# Editing a minibinder against a Verrucomicrobiota TPR protein

The surface this binder covers, on a TPR repeat-containing protein from Verrucomicrobiota, runs from a phenylalanine-rich helix, across neighbouring helices, to loops bearing aspartates. The 80-residue minibinder meets it with its opening loop and its first and third helices.

Target sequence: MAQRGNYDFEIGFFEDLHKRMPKDIRTASILAHLYTETGRIDEGLKIDRKLVRLMPEDPVAHYNLACSLALKERLADAVQALRRAVELGYKDYAWMRKDPDLRWLQEDPKFIEFLQELGIG

Starting binder: MYERRKDGAKLRLETLIVFIERAMERVKSESDREELSEILDSLKEALEDFINDPDSVNDDDIKFLIRKSIKILFKVILEN

A model of the two together, with the target as the first chain:
């Protein structure tokens, strides 16, 4: 069933909040999530880049940027963002291997090399 | 921050809890404060259920609770 159109109300609210509070991490985070869930990947990517600028040492901000890049099929850039996330302390490698947003990476040679560098396979 | 797909429901619930708590601090109407308090309790309960067993939480129930939360937040935050 097409439930994605029901996000318009939620997105509208958080778009208004984001305009009022452009540096609020919670508002930006939820808005990026909603854009990604509704297939608005370019809009989600833009906010994920902003979140990395606001929290440059947060490993999950870099992980989510990688997800948006992977969904855009910018696989080399996505691996670089994952490398940064791991350098900053991201540890959930089991999720990295099964996250649907990273599905295009799972057979990518650069991603496989990255996992081998980590000793994870 | 939260991994988007792993914790999407958690992110949405926690975000709304924060905004409901902020709205309760500024709301003047006692009936709105009561509605916010009831929604806050429901959000915290849903979050706890999700943390304990994510598979047990119905997505439509979460969407309904989120929509209810946003309706009161529109009234309290954006119309004042």

All structures and binding effects here come from computation rather than experiment. Each variant is built on and compared with the current lead, initially the starting binder. Edited residues always belong to the binder, and the partners they touch to the target.

1. What do Arg4→Tyr, Leu11→Arg and Lys71→Arg do? In the first helix, Arg4 forms a salt bridge with target Asp48 and hydrogen bonds with Asn64 and Ser68, while Leu11 touches Ile30 and His33. Lys71, in the third, meets Phe9. Prediction: Binding is expected to weaken greatly. No reliable bound arrangement emerges, so contacts cannot explain it, though losing Arg4's polar network is a plausible cause.

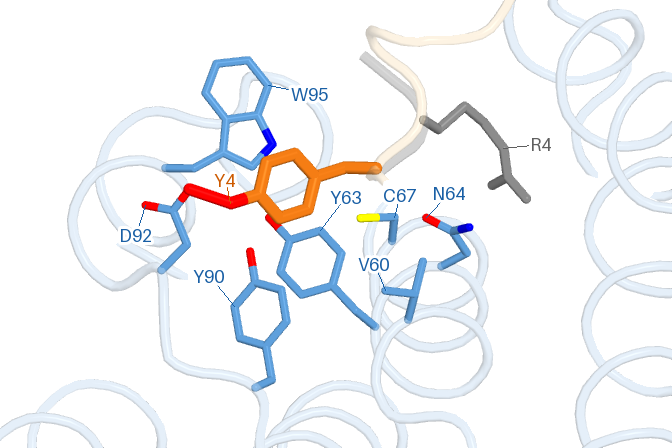
Arg4→Tyr is shown near target Tyr63, Asn64 and Trp95, with the old side chain gray, the new one orange and target residues blue. These views use one predicted model apiece and draw its polar contacts as dashes; the text counts only contacts that most of the models share.

2. How about Arg4→His, Leu11→Pro and Arg12→Tyr? Arg4 pairs with target Asp48, Leu11 and Arg12 share Ile30 and His33, and Arg12 also pairs with Glu10. Prediction: This variant is predicted to bind more weakly. Tyr12 hydrogen-bonds to His33, but His4 loses Asp48 and Pro11 only grazes Ile30. Histidine probably lacks the necessary reach and charge, and proline may disturb the helix.

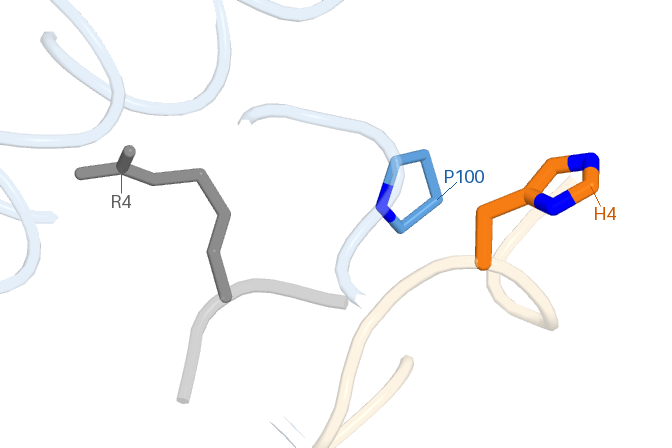
Arg4→His appears beside target Pro100, with the old binder overlaid on the new pose.

3. What follows from Arg22→Lys, Ile70→Lys and Leu78→Tyr? Arg22 skims target Asp24. On the third helix, Ile70 rests against Phe9, Glu10 and Phe13, and Leu78 against Phe13 and Arg20. Prediction: The edits are predicted to weaken binding sharply. Lys22 has no stable partner, Tyr78 loses Phe13, and Lys70 places a charge against Phe9 and Phe13, which likely suits those nonpolar rings poorly.

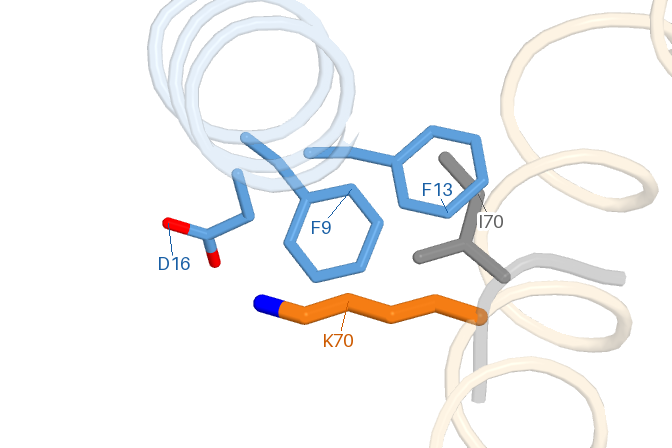
Ile70→Lys is drawn with target Phe9, Phe13 and Asp16, the old binder overlaid on the new pose.

4. What happens with Arg5→Ser, Arg12→Tyr and Phe19→Tyr? These first-helix arginines pair with target Asp101 and Glu10, respectively, while Phe19 contacts Phe14, Leu17 and Met21. Prediction: Weaker binding is expected. Ser5 hydrogen-bonds to Asp99, Tyr19 does so to Asp24 and Thr27, and Tyr12 meets Phe14, Ile30 and Leu34. The new bonds may not repay the loss of Arg5's salt bridge and packing.

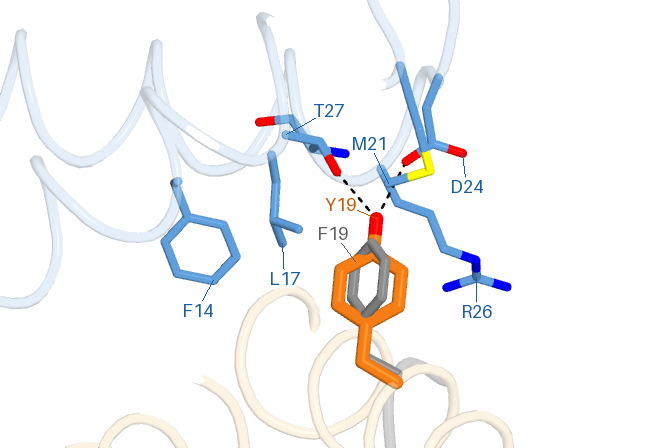
Phe19→Tyr sits among target Phe14, Leu17, Asp24 and Thr27.

5. How do Lys6→Val, Arg22→Asn and Leu73→Ile fare? Lys6 pairs with target Asp92 and lies against Trp95, Arg22 brushes Asp24, and Leu73 touches Phe13. Prediction: The variant is predicted to bind far more weakly. Ile73 keeps Phe13, but neither Val6 nor Asn22 holds a partner. Lysine's long stem and charged tip probably suit the tryptophan and aspartate in a way valine cannot.

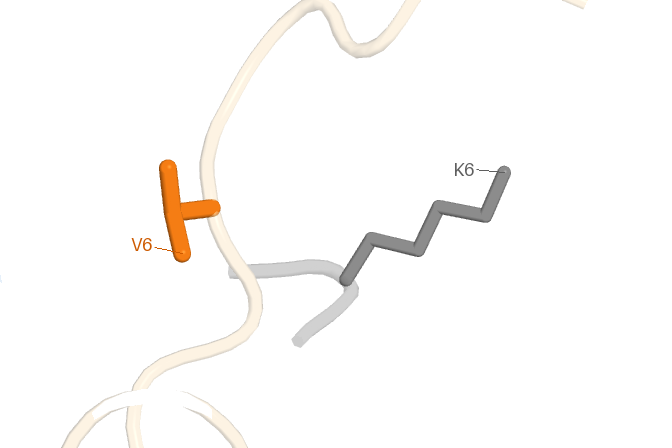
Lys6→Val is shown with the old binder overlaid on the new pose and no target residue near enough to draw.

6. What about Leu11→Phe, Val18→Glu and Leu73→Trp? Leu11 contacts target Ile30 and His33, Val18 contacts Arg26, and Leu73 contacts Phe13. Prediction: Together they are predicted to weaken binding. Phe11 adds Ser29, Glu18 forms a salt bridge with Arg26, and Trp73 adds Leu17. Those gains do not explain the result, although binder Arg4 loses Ala32 and binder Phe19 loses Met21.

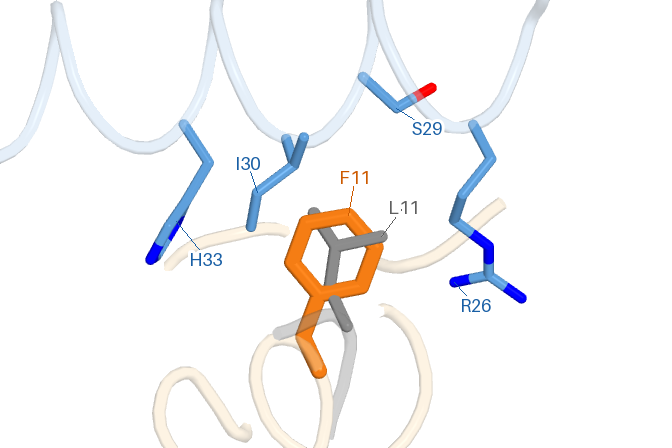
Leu11→Phe appears with target Arg26, Ser29, Ile30 and His33.

7. Where do Glu3→Asn, Phe19→Leu and Ile70→Phe take the design? Glu3, in the opening loop, touches target Tyr63, Tyr90 and Trp95. Phe19 covers Phe14, Leu17 and Met21, and Ile70 covers Phe9, Glu10 and Phe13. Prediction: Modelled binding weakens. Asn3 retains only a hydrogen bond to Tyr90, Leu19 trades Met21 for Phe13, and Phe70 adds Phe14. The larger ring may crowd its neighbours, since binder Lys71 and Phe74 both lose contacts.

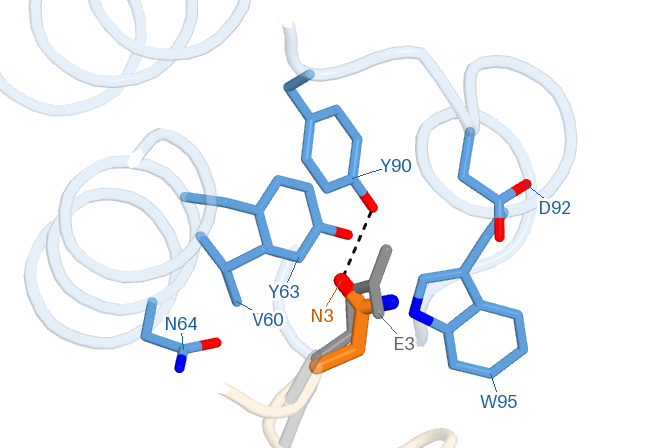
Glu3→Asn is drawn near target Tyr63, Tyr90, Asp92 and Trp95.

8. What comes of Arg4→Tyr, Lys6→Leu and Ile77→Met? Arg4 and Lys6 pair with target Asp48 and Asp92, while Ile77 lightly contacts Leu17 and Arg20. Prediction: This design is expected to bind more weakly. Met77 settles against Leu17 and Arg20, but both salt bridges vanish and the binder shifts. The two basic residues likely help hold it in position.

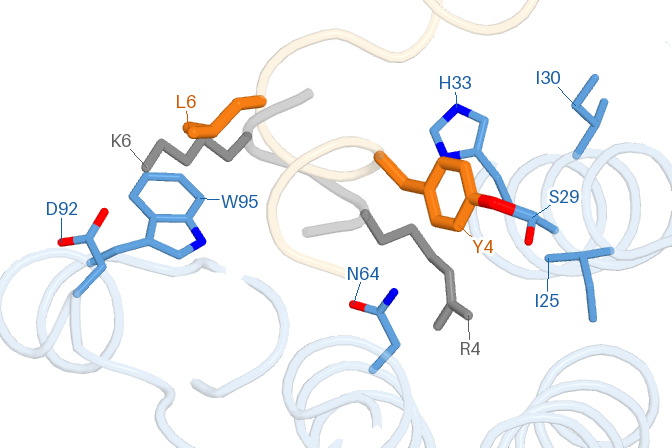
Arg4→Tyr and Lys6→Leu appear with target His33, Asn64, Asp92 and Trp95.

9. What do Arg12→Leu, Ile70→Val and Phe74→Tyr do? Arg12 pairs with target Glu10 and leans on Ile30 and His33. Ile70 and Phe74 both touch Phe9 and Phe13. Prediction: The variant is predicted to bind more tightly and becomes the current lead, carrying all three edits forward. Leu12 gives up the salt bridge but adds Leu34, while Val70 and Tyr74 keep their predecessors' partners. Binder Lys63 and Ile66 now reach target Tyr7. An uncharged residue may better suit the Ile30 and Leu34 patch, though no single edit can be credited.

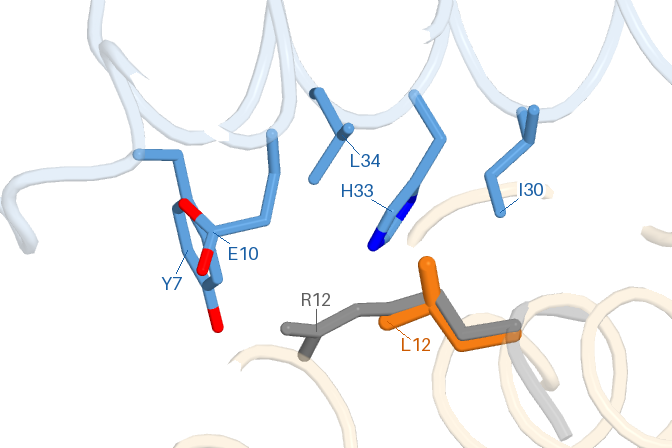
Arg12→Leu is shown with target Glu10, Ile30, His33 and Leu34.

10. How about Arg5→Lys, Leu73→Phe and Leu78→Ile? Arg5 lies against target Trp95 and Pro100 and pairs with Asp101. Leu73 touches Phe13, and Leu78 now just skims Arg20. Prediction: Much weaker binding is predicted. Phe73 and Ile78 keep the same partners, but Lys5 loses the salt bridge and scarcely reaches Trp95 or Asp101. Arginine's length and flat tip may matter as well as its charge.

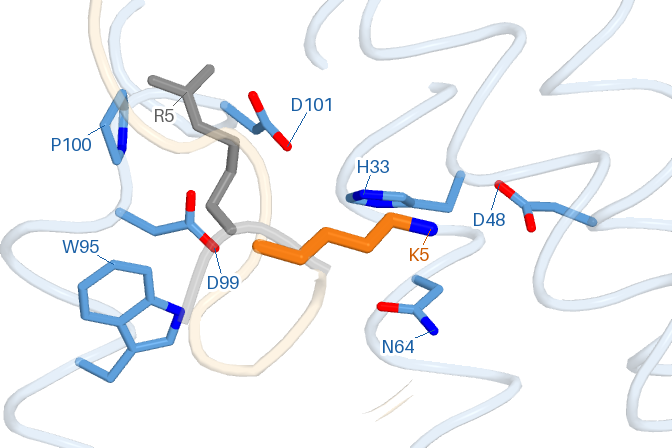
Arg5→Lys sits near target Trp95, Asp99, Pro100 and Asp101.

11. What happens with Met1→Leu, Leu12→Tyr and Ile66→Ala? Met1 contacts target Met55, Asp58 and Val60; Leu12 contacts Ile30, His33 and Leu34; and Ile66 contacts Tyr7 and Glu10. Prediction: Computed binding is about unchanged, and the current lead stays. Leu1 adds Ala61, Tyr12 loses His33, and Ala66 only brushes Glu10. Small gains and losses in packing may cancel.

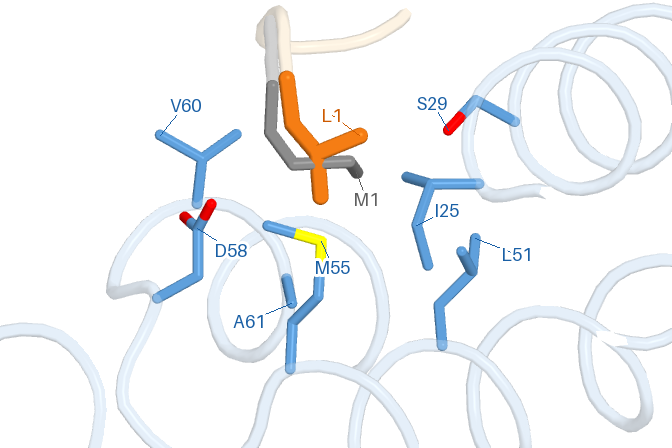
Met1→Leu appears among target Met55, Asp58, Val60 and Ala61.

12. How do Glu3→Val, Leu12→Tyr and Leu78→Phe fare? Glu3 touches target Tyr63 and Trp95 and hydrogen-bonds to Tyr90, near the similarly charged Asp92. Leu12 covers Ile30, His33 and Leu34, and Leu78 grazes Arg20. Prediction: These edits are predicted to strengthen binding, and all three enter the current lead. Val3 rests on Val60 and Tyr63, Tyr12 keeps leucine's partners, and Phe78 spreads over Phe13, Asp16, Leu17 and Arg20. Relief of charge repulsion and broader packing could both contribute.

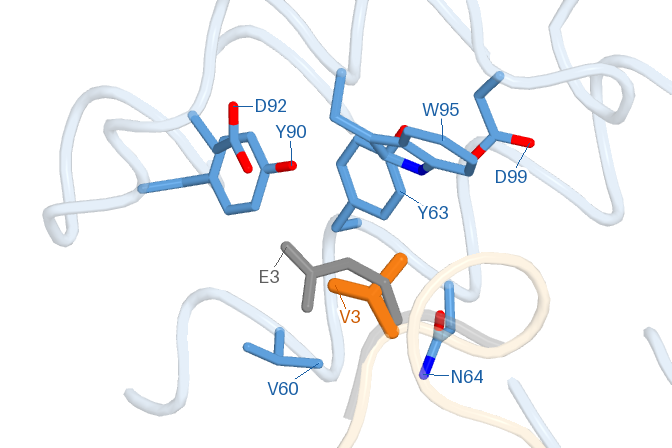
Glu3→Val is drawn with target Val60, Tyr63, Tyr90 and Asp92.

13. What follows from Met1→Leu, Arg5→Ser and Phe19→Trp? Met1 sits on the patch around target Met55 and Val60, Arg5 pairs with Asp101, and Phe19 touches Phe14, Leu17 and Arg26. Prediction: The variant is expected to bind more weakly. Leu1 adds Ile25, Ser5 hydrogen-bonds to Trp95 and Asp99, and Trp19 exchanges Phe14 and Arg26 for Met21. Again, serine's hydrogen bonds seem a poor substitute for the salt bridge.

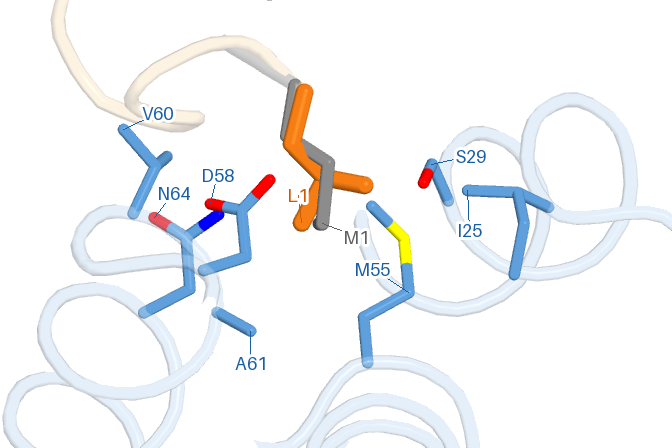
Met1→Leu is shown beside target Ile25, Met55, Val60 and Ala61.

14. What about Arg22→Ile, Lys71→Arg and Leu73→Phe? Arg22 sits near the positive charge of target Arg26, Lys71 skims Phe9, and Leu73 touches Phe13. Prediction: Binding is predicted to weaken. Ile22 has no lasting contact, Arg71 meets Phe9 and pairs with Glu10, and Phe73 keeps Phe13. These local changes leave the result unexplained, though binder Val18 and Ile66 lose packing elsewhere.

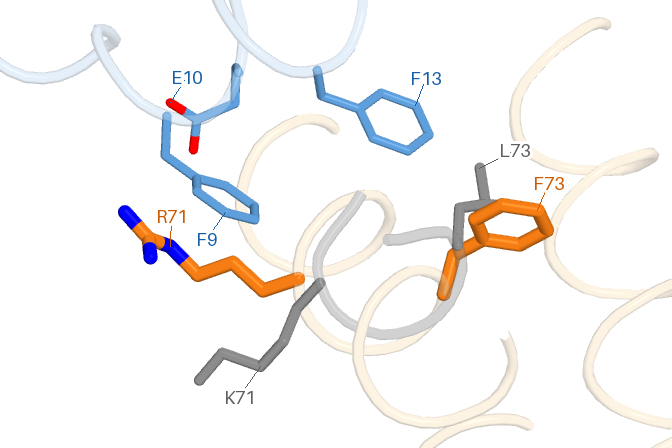
Lys71→Arg and Leu73→Phe appear with target Phe9, Glu10 and Phe13.

15. What comes of Asp59→Leu, Ile66→Met and Arg67→His? Along the third helix, Asp59 brushes target Gln3, Ile66 touches Tyr7 and Glu10, and Arg67 pairs with Glu10. Prediction: Little change in binding is expected, so the edits are not kept. Leu59 grazes Tyr7 and Glu37, and Met66 preserves isoleucine's contacts. His67 touches Phe9 and hydrogen-bonds to Glu10, perhaps offsetting the lost salt bridge.

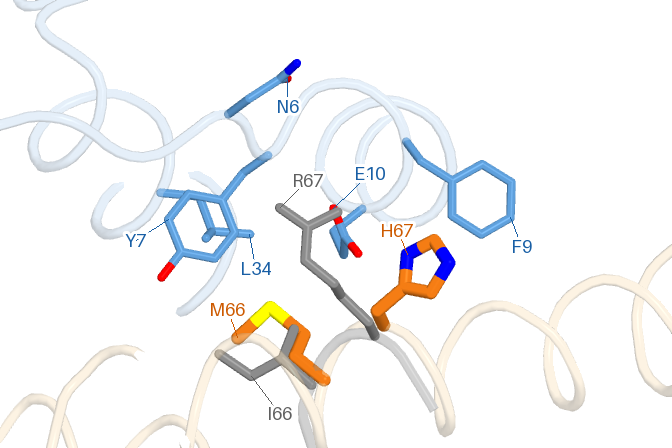
Ile66→Met and Arg67→His are drawn near target Tyr7, Phe9 and Glu10.

16. Where do Lys6→Leu, Val70→Glu and Lys71→Ile take the design? Lys6 engages target Asp92 and Trp95; Val70 sits among Phe9, Glu10, Phe13 and Phe14; and Lys71 brushes Phe9. Prediction: It is predicted to bind far more weakly. The binder cannot be placed reliably, so its new contacts are unknown. An acid among aromatic rings and beside Glu10 is probably costly, as is removing Lys6.

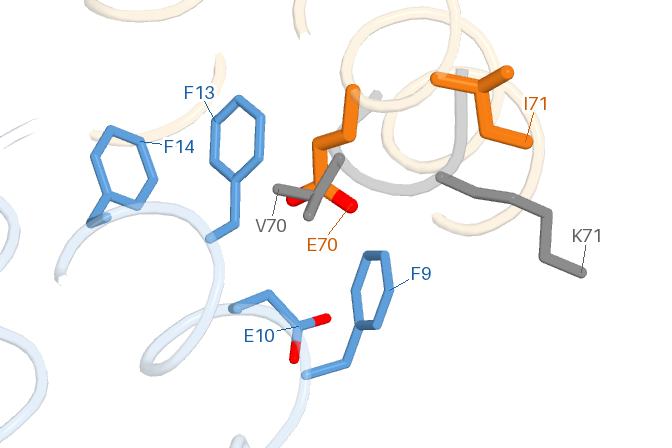
Val70→Glu and Lys71→Ile are shown with target Phe9, Glu10, Phe13 and Phe14.

17. What do Val3→Ser, Lys6→Phe and Lys63→Ser do? Val3 touches target Val60 and Tyr63, Lys6 engages Asp92 and Trp95, and Lys63 rests on Tyr7. Prediction: They are expected to weaken binding greatly. Ser3 hydrogen-bonds to Trp95, while Phe6 and Ser63 find no steady partners. The backbone hydrogen bond between binder Tyr2 and target Asn64 also disappears, suggesting that the opening segment loosens.

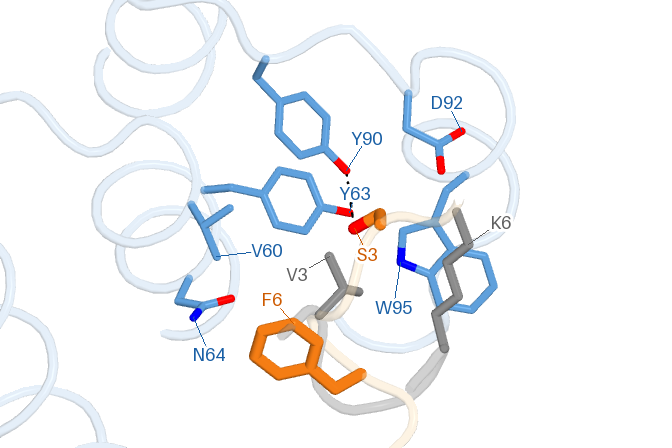
Val3→Ser and Lys6→Phe appear near target Val60, Tyr63, Asp92 and Trp95, with the old binder overlaid on the new pose.

The best design overall is variant 12, predicted to bind far more tightly than the starting binder, with a confidently modelled interface. Relative to the start, it carries Glu3→Val, Arg12→Tyr, Ile70→Val, Phe74→Tyr and Leu78→Phe.

Final binder: MYVRRKDGAKLYLETLIVFIERAMERVKSESDREELSEILDSLKEALEDFINDPDSVNDDDIKFLIRKSVKILYKVIFEN

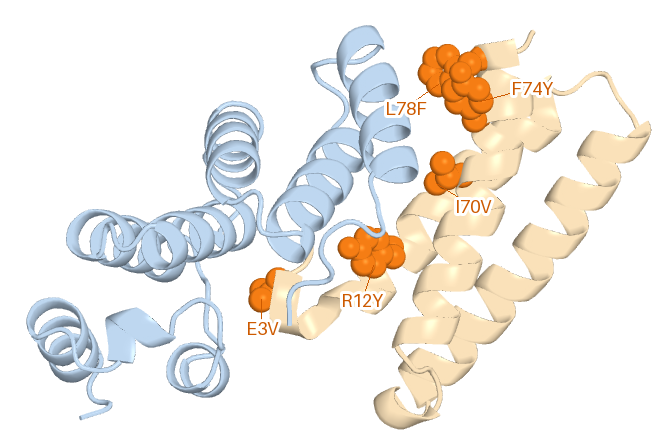
The final complex shows the target in pale blue and the binder in pale orange, with side chains that differ from the start as orange spheres.

What does this target want from a binder? Because edits came in groups, the preferences at each position are inferences. The predictions favor keeping binder Arg4, Arg5 and Lys6, paired with target Asp48, Asp101 and Asp92. Every variant that altered one fared worse, even with lysine replacing arginine. Nearby, they favor nonpolar side chains at binder positions 1 and 3, against target Val60.

Across the helices, the predictions favor packing: binder Leu12 or Tyr12 on target Ile30 and Leu34, Phe19 on Phe14 and Leu17, and compact Val70 with aromatic Tyr74 and Phe78 around target Phe13. Binder positions 59, 66 and 67 look more tolerant. The things to avoid are a charge at position 70, replacing Leu11 or Leu73, and counting on a new hydrogen bond or salt bridge to make up for disturbed packing.